Interviewer: What chemical problem does this site pose?

Designer: The target, a tetratricopeptide repeat protein from Calditrichota, presents helices and loops where acidic and basic side chains lie among leucines and aromatic rings. An antibody has to cover the greasy parts without leaving buried charges unpaired. The structures and outcomes here come from a computer model, and none is verified by measurement.

Interviewer: The target sequence is: MSEMLGNRYFLARQFDKALQYFETALEQAPDNYRIKKRLIICYVYVGQIERALSFFYDIVKVDPFIIINTDPYYDDCPCLDMIPDWESRLNGEASKKEIYETLGMLYLFCERKKSIEYFRKALNETSYKATINSILKRLNALNTMKSHL

The starting antibody Fv is: VH: EVQLQESGPSLVKPSQTLSLTCSVTGDSVTSLEWSWIRKFPGNKLEYMGYINKDGDTLYHPSLKSRISITRDTSKNQYYLQLNSVTTEDTATYYCARVGGVYWGQGTSVTVSS VL: DIVLTQSPATLSVTPGDSVSLSCRASQSVLHLLHWYQQKSHESPRLLIKYATLRMSGIPSRFSGSGSGTDFTLSINSVETEDFGMYFCQQSNDEIDTFGGGTKLEIK

Predicted complex (target, then binder):
């Protein structure tokens, strides 16, 4: 019910409203990774990057494929809407710390290689070095496991 | 409704292996992450480790050399094995689904001669 | 390991008082800090997840705040059923850790 309304607002690109409904839904189903995944997008939209990173890391700790397996058509891939905007900010004067962190998160929905590249850039700037290193270890381990298949 | 129940011995001798079973109903042991947590005398909690949906495990560094968490998907159970116990392993042991919502009732284990 | 330091160790209050319990992390845990209540002979009960998200069925007198390293659990107008142990837990590290707990007791 709250998840259904959250999804409706999310598809309508009303991420601030979607956020409220998703948080309510998470209170009753705190292990629902479908909700957590969309909350990352909502938190990025409203500018709460630390909270977005919390949910992103919480998912990646368990299984990065929850994000990597995003269907760009069914799940409304954020790379179509948000990534170009965030990339354009790299030409500005704003701190690159949050931009690199954000692009690292958003690109995991679309392109794992670019996600890794941006998280590596984030290491030079981030206040969250331990968290970013842990994310990178898990994403790089997927490449190693793939080479052994 | 997810329910967890611990079972196993209440008394174990030093140097022996502690073996506990968690029986899960209302969810599959392959759906999420399943953990063991213990509470020492004096109310200190220790997250011992977990088994994830793929069967991979992560353990507290202080326990790595003597802990094993395994599962049996056909019985919908997961297990704690703690080798070479000492009196310092005396605690109440909980099984829990990762996330903090669902806990077993706990089982008290004393390690003594 | 990330060390969580809870203070005070014991808090003696009269029902109706409002209280705040502190949890401080040795390094940033983002918003991956959770609060539990444990009464005698019971399993821990999750009160607040992700620093601020109150779980379904938890009374509105409970609230959480903070991020990074400094977190607070607030209880407005303590009721007799609220007495017991309170623990914080972080899930930012590879393995979770708990704080040492705060005992909330009747004065």
């Amino acid at each position: 019910m709250s998840e259904m309304l959250g999804n409706r607002y999310f598809l309508a690109r009303q991420f601030d409203k979607a956020l409220q409904y998703f948080e309510t839904a998470l209170e009753q189903a705190p292990d629902n990774y479908r909700i957590k995944k969309r909350l990352i997008i909502c938190y990025v939209y409203v500018g709460q990057i630390e909270r977005a990173l919390s949910f992103f890391y919480d998912i990646v700790k368990v299984d990065p494929f929850i994000i990597i397996n995003t269907d760009p058509y069914y799940d409304d891939c954020p790379c179509l809407d948000m990534i170009p905007d965030w990339e354009s900010r790299l030409n500005g004067e704003a701190s690159k710390k949050e931009i690199y962190e954000t692009l690292g998160m958003l690109y995991l929905f679309c392109e794992r290689k670019k996600s890794i590249e941006y998280f590596r850039k984030a290491l030079n700037e981030t206040s969250y070095k331990a968290t970013i290193n842990s994310i990178l270890k898990r994403l790089n381990a997927l490449n190693t496991m793939k080479s052994h298949l | 409704e997810v329910q967890l129940q611990e079972s196993g011995p209440s008394l174990v001798k030093p140097s022996q292996t502690l073996s506990l079973t968690c029986s899960v109903t209302g969810d599959s042991v392959t759906s999420l992450e399943w953990s063991w947590i213990r509470k020492f005398p004096g109310n200190k909690l220790e997250y011992m480790g977990y088994i994830n949906k793929d069967g991979d495990t992560l353990y507290h560094p202080s326990l790595k050399s003597r802990i094993s968490i395994t599962r049996d998907t056909s019985k919908n159970q997961y297990y704690l094995q703690l080798n070479s116990v000492t009196t310092e392993d005396t605690a109440t042991y909980y099984c829990a689904r990762v996330g903090g919502v669902y806990w077993g009732q706990g089982t008290s284990v004393t390690v003594s001669s | 390991d990330i060390v969580l330091t809870q203070s005070p160790a014991t808090l003696s209050v009269t029902p109706g008082d409002s209280v705040s319990l502190s949890c401080r992390a040795s390094q940033s845990v983002l918003h991956l800090l959770h609060w539990y209540q444990q009464k005698s002979h019971e399993s821990p009960r999750l009160l607040i997840k992700y620093a601020t998200l109150r779980m379904s069925g938890i009374p509105s007198r409970f609230s959480g705040s903070g991020s990074g390293t400094d977190f607070t659990l607030s209880i407005n107008s303590v009721e007799t059923e609220d007495f017991g142990m309170y623990f914080c837990q972080q899930s930012n590290d590879e393995i979770d850790t708990f704080g040492g707990g705060t005992k909330l007791e009747i004065k």

Numbering runs sequentially along each chain, with antibody residues marked VH or VL. The first step combines VH E33Y and VH G99S. VH E33 rests against target V62, and VH G99 only grazes target D31. Which way does affinity move?

Designer: Upward, in the prediction, so this becomes the baseline. The tyrosine keeps the V62 contact and hydrogen-bonds to the backbone of target K61, while the serine bonds to D31. A ring probably suits valine better than a carboxylate does, but either mutation could be responsible.

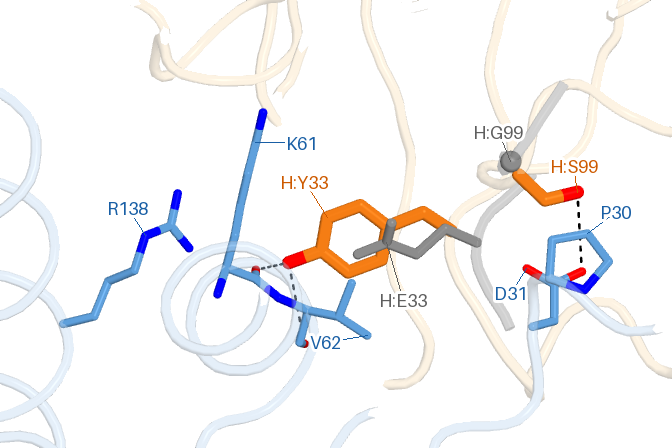
VH E33Y and G99S near target D31, K61 and V62, with old side chains gray, new ones orange and target residues blue. The close-ups each come from a single predicted structure, whose polar contacts are dashed; the text goes by what most predictions agree on, which may be fewer bonds.

Interviewer: Next come VL L30M, L53N and E94Q. VL L30 lies against target E50, L53, S54, Y128 and T131. VL L53 touches target L26 and E27, and VL E94 bonds to target S134 and pairs with R138. What's the likely effect?

Designer: Likely a large loss in binding. Methionine keeps the leucine's contacts, but asparagine hardly reaches the target, and neutral glutamine gives up the salt bridge and hydrogen bond. Those losses are the plausible cause.

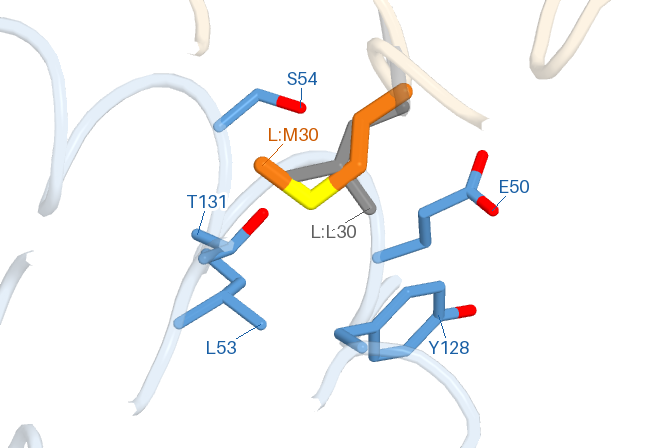
VL L30M among target E50, L53, S54, Y128 and T131.

Interviewer: VH V101 touches target P30. VL H31 lies on target E50 and R51, bonding to E50 and, through its backbone, to S54. Before I order VH V101Y with VL H31F, do they hurt binding?

Designer: No, they're predicted to help, and both join the baseline. Tyrosine stays on P30. Phenylalanine loses the E50 hydrogen bond but keeps the other contacts. Larger rings may cover the proline and the carbon stems of E50 and R51 better, though the contacts show no clear gain.

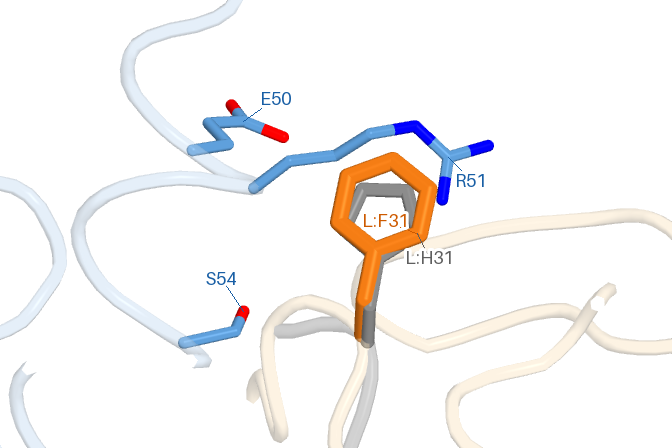
VL H31F beside target E50, R51 and S54.

Interviewer: Summarise the consequence of VL S28T with S56N. VL S28 touches target Y128, while VL S56 touches target Q28 and bonds backbone to backbone with E27.

Designer: Predicted binding is about the same, so the baseline stays. All those contacts survive, as one might expect of modest polar swaps and a bond that needs no side chain.

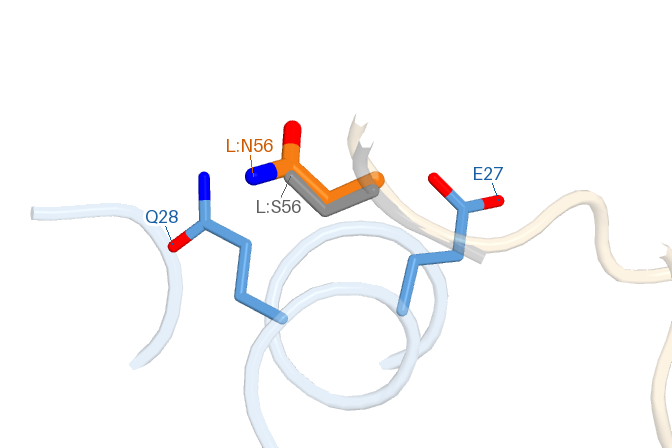
VL S56N beside target E27 and Q28.

Interviewer: Does VH S99G with VL N92L weaken or strengthen binding? VH S99 touches target P30 and bonds to D31. VL N92 bonds to target T131 and, through its backbone, to Y57.

Designer: It weakens it in the model. Leucine adds packing on Y57, but the hydrogen bonds to T131 and D31 both disappear, and VH L32 slips off D31. The added nonpolar contact apparently can't make up for that.

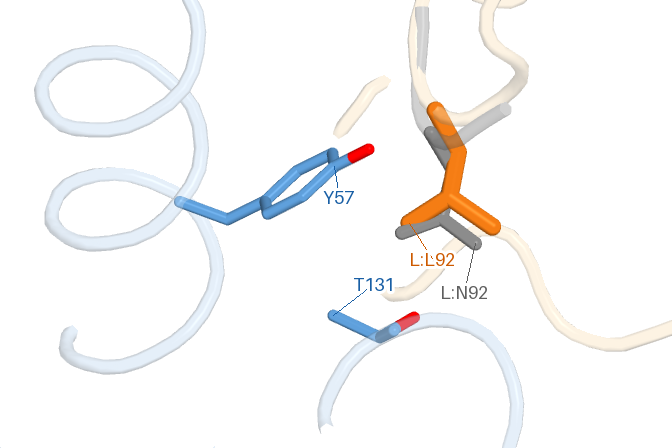
VL N92L beside target Y57 and T131.

Interviewer: Now VL L30G and Y50H. VL L30 fills the patch around target L53 and Y128. VL Y50 lies against target L26, K36, F55 and D58, bonding to K36 and D58. Help or hurt?

Designer: They're predicted to hurt badly. The model can't place the antibody reliably, so any explanation comes from the old contacts. Glycine removes a whole side chain, and histidine probably can't reach both charged partners as tyrosine does.

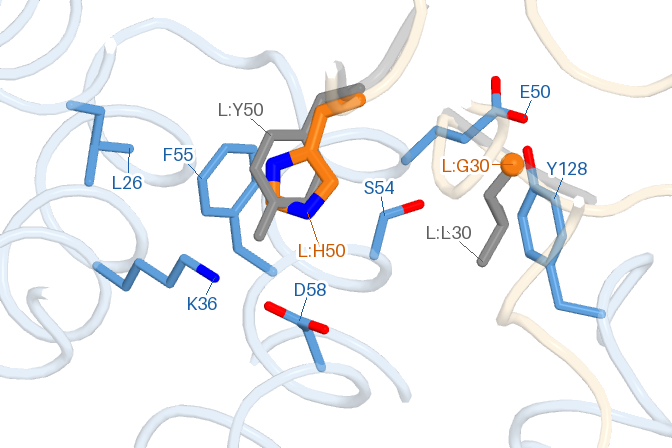
VL Y50H and L30G with target L26, K36, E50, S54, F55, D58 and Y128.

Interviewer: Where does affinity go with VH R97K, VL L53V and VL N92I? VH R97 lies against target D31 in a salt bridge, VL L53 now touches target E23, and VL N92 bonds to target Y57 and T131.

Designer: Sharply downward, as modelled. Lysine keeps the salt bridge without the packing, valine touches E27 instead of E23, and isoleucine loses the T131 bond. VL L30 also loses contacts, so these conservative-looking swaps may together loosen the fit.

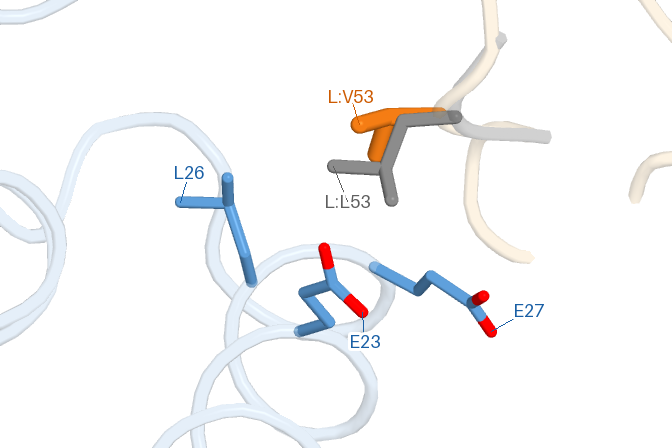
VL L53V near target E23, L26 and E27.

Interviewer: What's the likely effect of VL Y50I, L53K and E94W? The tyrosine bridges target K36 and D58, the leucine touches target E23, and the glutamate engages target S134 and R138.

Designer: Likely a severe loss, with no trustworthy placement of the antibody. Isoleucine can't make the tyrosine's hydrogen bonds, and tryptophan can't form a salt bridge, so two polar anchors presumably go at once.

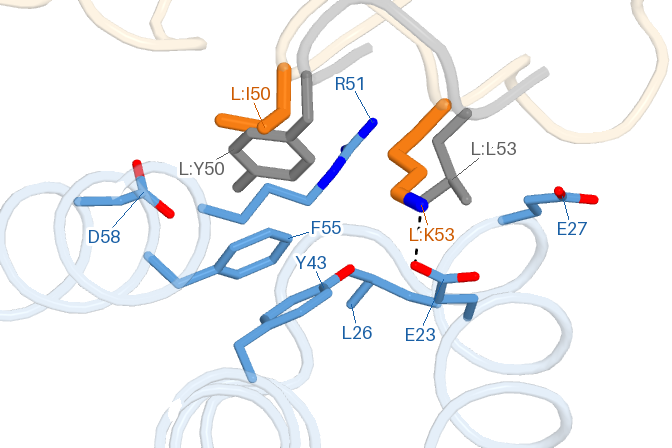
VL Y50I and L53K with target E23, L26, E27, R51, F55 and D58.

Interviewer: VL Q27 brushes target A130, VL L32 sits on target S54 and Y57, and VL D96 pairs with target K61. Before I order VL Q27Y, L32Y and D96W, does binding suffer?

Designer: Yes, heavily, according to the prediction, and no dependable binding arrangement emerges. The bulky rings may crowd the interface, and K61 loses its acidic partner, but I can't single out a cause.

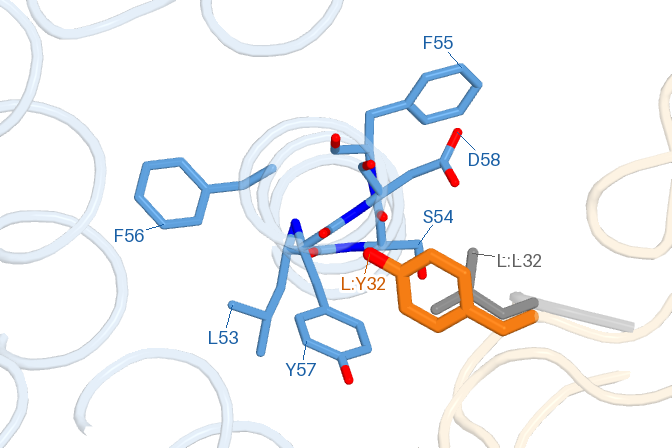
VL L32Y, laid onto the earlier design's pose, near target S54, Y57 and D58.

Interviewer: Summarise VH S99R with VL F31Q and M55L. VH S99 contacts target P30 and D31, VL F31 covers target E50 and R51, and VL M55 touches P30.

Designer: Greatly reduced predicted binding. Glutamine gains hydrogen bonds to E50 and R51, but arginine finds no stable partner, leucine leaves P30, and VL D96 loses its bridge to target K61. The losses around P30 and D31 may outweigh the new bonds.

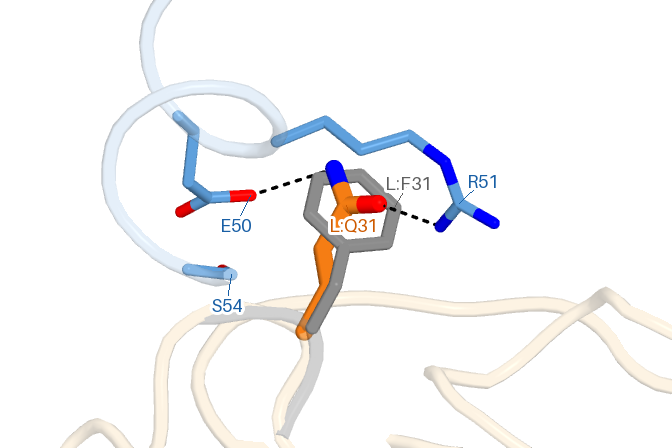
VL F31Q beside target E50, R51 and S54.

Interviewer: Do VL L53H, R54Y and S91M weaken or strengthen it? VL L53 touches target E23, VL R54 skims target E27, and the backbone of VL S91 bonds to target K61.

Designer: They weaken computed binding considerably. Histidine bonds to target E23 and Y43 and touches F55, while the other two positions keep their contacts. VL K49 comes near the like charge of target K36, but the contacts don't really explain so large a drop.

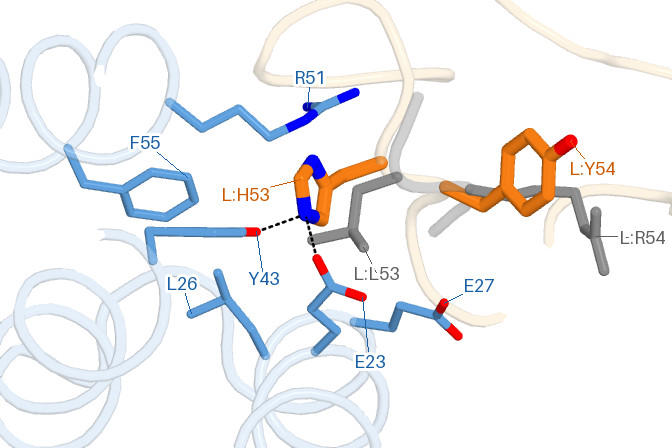
VL L53H and R54Y with target E23, E27, Y43 and F55.

Interviewer: Take VH K53Y with VL M55K and N92T. VH K53 pairs with target D63, VL M55 touches target P30, and VL N92 bonds to target Y57 and T131. Help or hurt?

Designer: They're expected to hurt a great deal. Tyrosine lies on target V62 and D63 but forfeits the salt bridge. Lysine leaves P30, and threonine retains only a backbone bond with T131. Several VH contacts with target D31 also vanish, suggesting that the disturbance spreads.

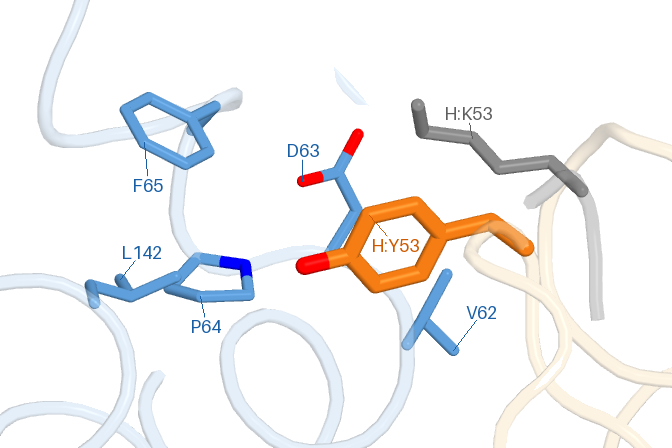
VH K53Y beside target V62 and D63.

Interviewer: Which way does affinity move with VH L32Y, VL L30A and VL L53R? VH L32 touches target D31 and Y33, VL L30 spans target L53, Y128 and their neighbours, and VL L53 touches target E23.

Designer: Steeply downward in the model. Arginine forms salt bridges with E23 and E27, but tyrosine loses target Y33, and alanine is too short to cover the leucine's patch. Nearby VL hydrogen bonds to target S54 and R51 go too. The new charge pairs probably can't repay all this.

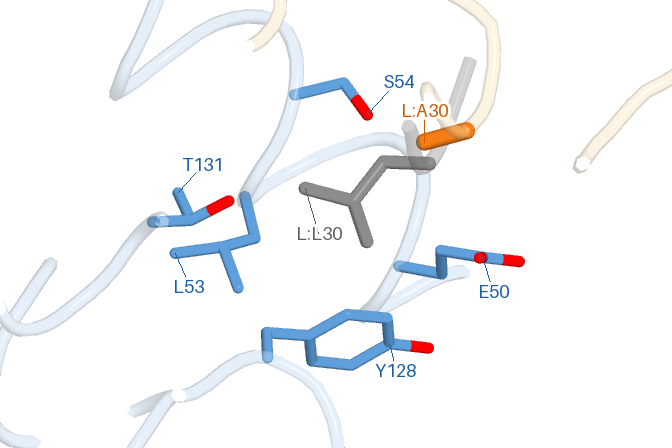
VL L30A with target E50, L53, S54, Y128 and T131.

Interviewer: What's the likely effect of VL N92Y, D93G and I95L? VL N92 bonds to target Y57 and T131, the backbone of VL D93 bonds to target K61, and VL I95 has no lasting target contact.

Designer: Likely a gain in binding, and all three enter the baseline. Tyrosine packs against Y57 and T131, hydrogen-bonds to T131's side chain and backbone, and uses its own backbone to bond to Y57 and K61. Glycine keeps its K61 bond, and leucine stays clear of the target. Tyrosine seems to combine packing and bonding as leucine, isoleucine and threonine don't at position 92, although its contribution isn't isolated.

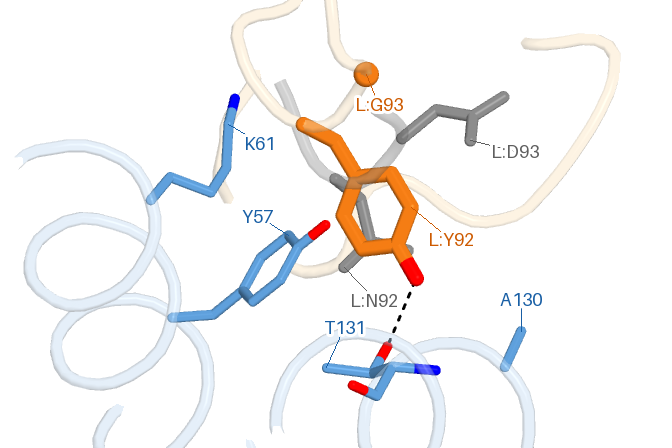
VL N92Y and D93G with target Y57, K61, A130 and T131.

Interviewer: VL L30 now touches target L53, S54 and Y128, and VL F31 covers target E50 and R51. Before I order VL L30H with F31L, do they hurt?

Designer: Yes, predicted binding falls a long way. Histidine keeps Y128 and bonds to T131 but leaves target L53 and S54. Leucine loses E50, as does VL S67. Poorer coverage of that helix is the likely reason.

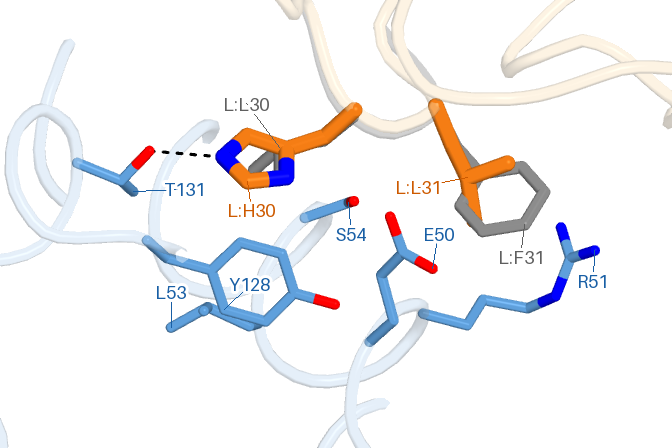
VL L30H and F31L with target E50, R51, L53, S54, Y128 and T131.

Interviewer: Which design comes out best overall?

Designer: The one carrying VH E33Y, G99S and V101Y with VL H31F, N92Y, D93G and I95L. It is predicted to bind far better than the starting antibody, with a confidently modelled interface.

Its sequence is: VH: EVQLQESGPSLVKPSQTLSLTCSVTGDSVTSLYWSWIRKFPGNKLEYMGYINKDGDTLYHPSLKSRISITRDTSKNQYYLQLNSVTTEDTATYYCARVSGYYWGQGTSVTVSS VL: DIVLTQSPATLSVTPGDSVSLSCRASQSVLFLLHWYQQKSHESPRLLIKYATLRMSGIPSRFSGSGSGTDFTLSINSVETEDFGMYFCQQSYGELDTFGGGTKLEIK

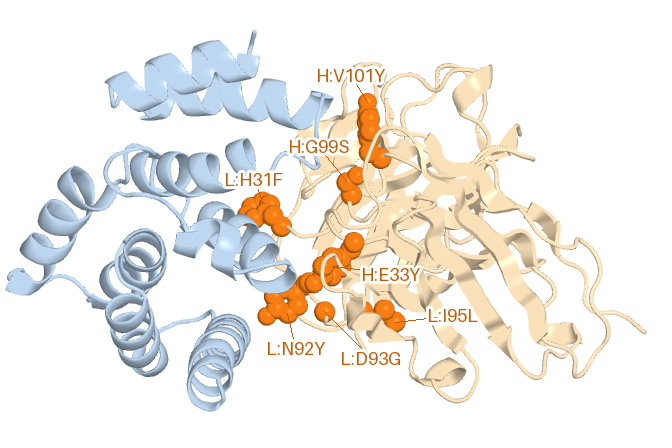
The whole final complex, with the target pale blue, the binder pale orange and side chains that differ from the start as orange spheres.

Interviewer: So what does this target want from a binder?

Designer: The predictions favor aromatic rings against its exposed surfaces: VH Y33 on target V62, VH Y101 on P30, VL F31 on E50 and R51, and VL Y92 on Y57 and T131. They favor keeping VL Y50 between target K36 and D58, leucines at VL 30 and 53, and methionine at VL 55. Target D31 suits VH R97 and a small donor at VH 99, while target D63 pairs with VH K53 and target R138 with VL E94.

They disfavor combinations that shrink VL 30, remove those charge pairs, or trade established packing for extra polar contacts. Rings aren't welcome everywhere either, as designs with tyrosine at VH 32, VH 53 or VL 32 fare poorly. Since every step changes several residues, these preferences are inferences from groups of mutations.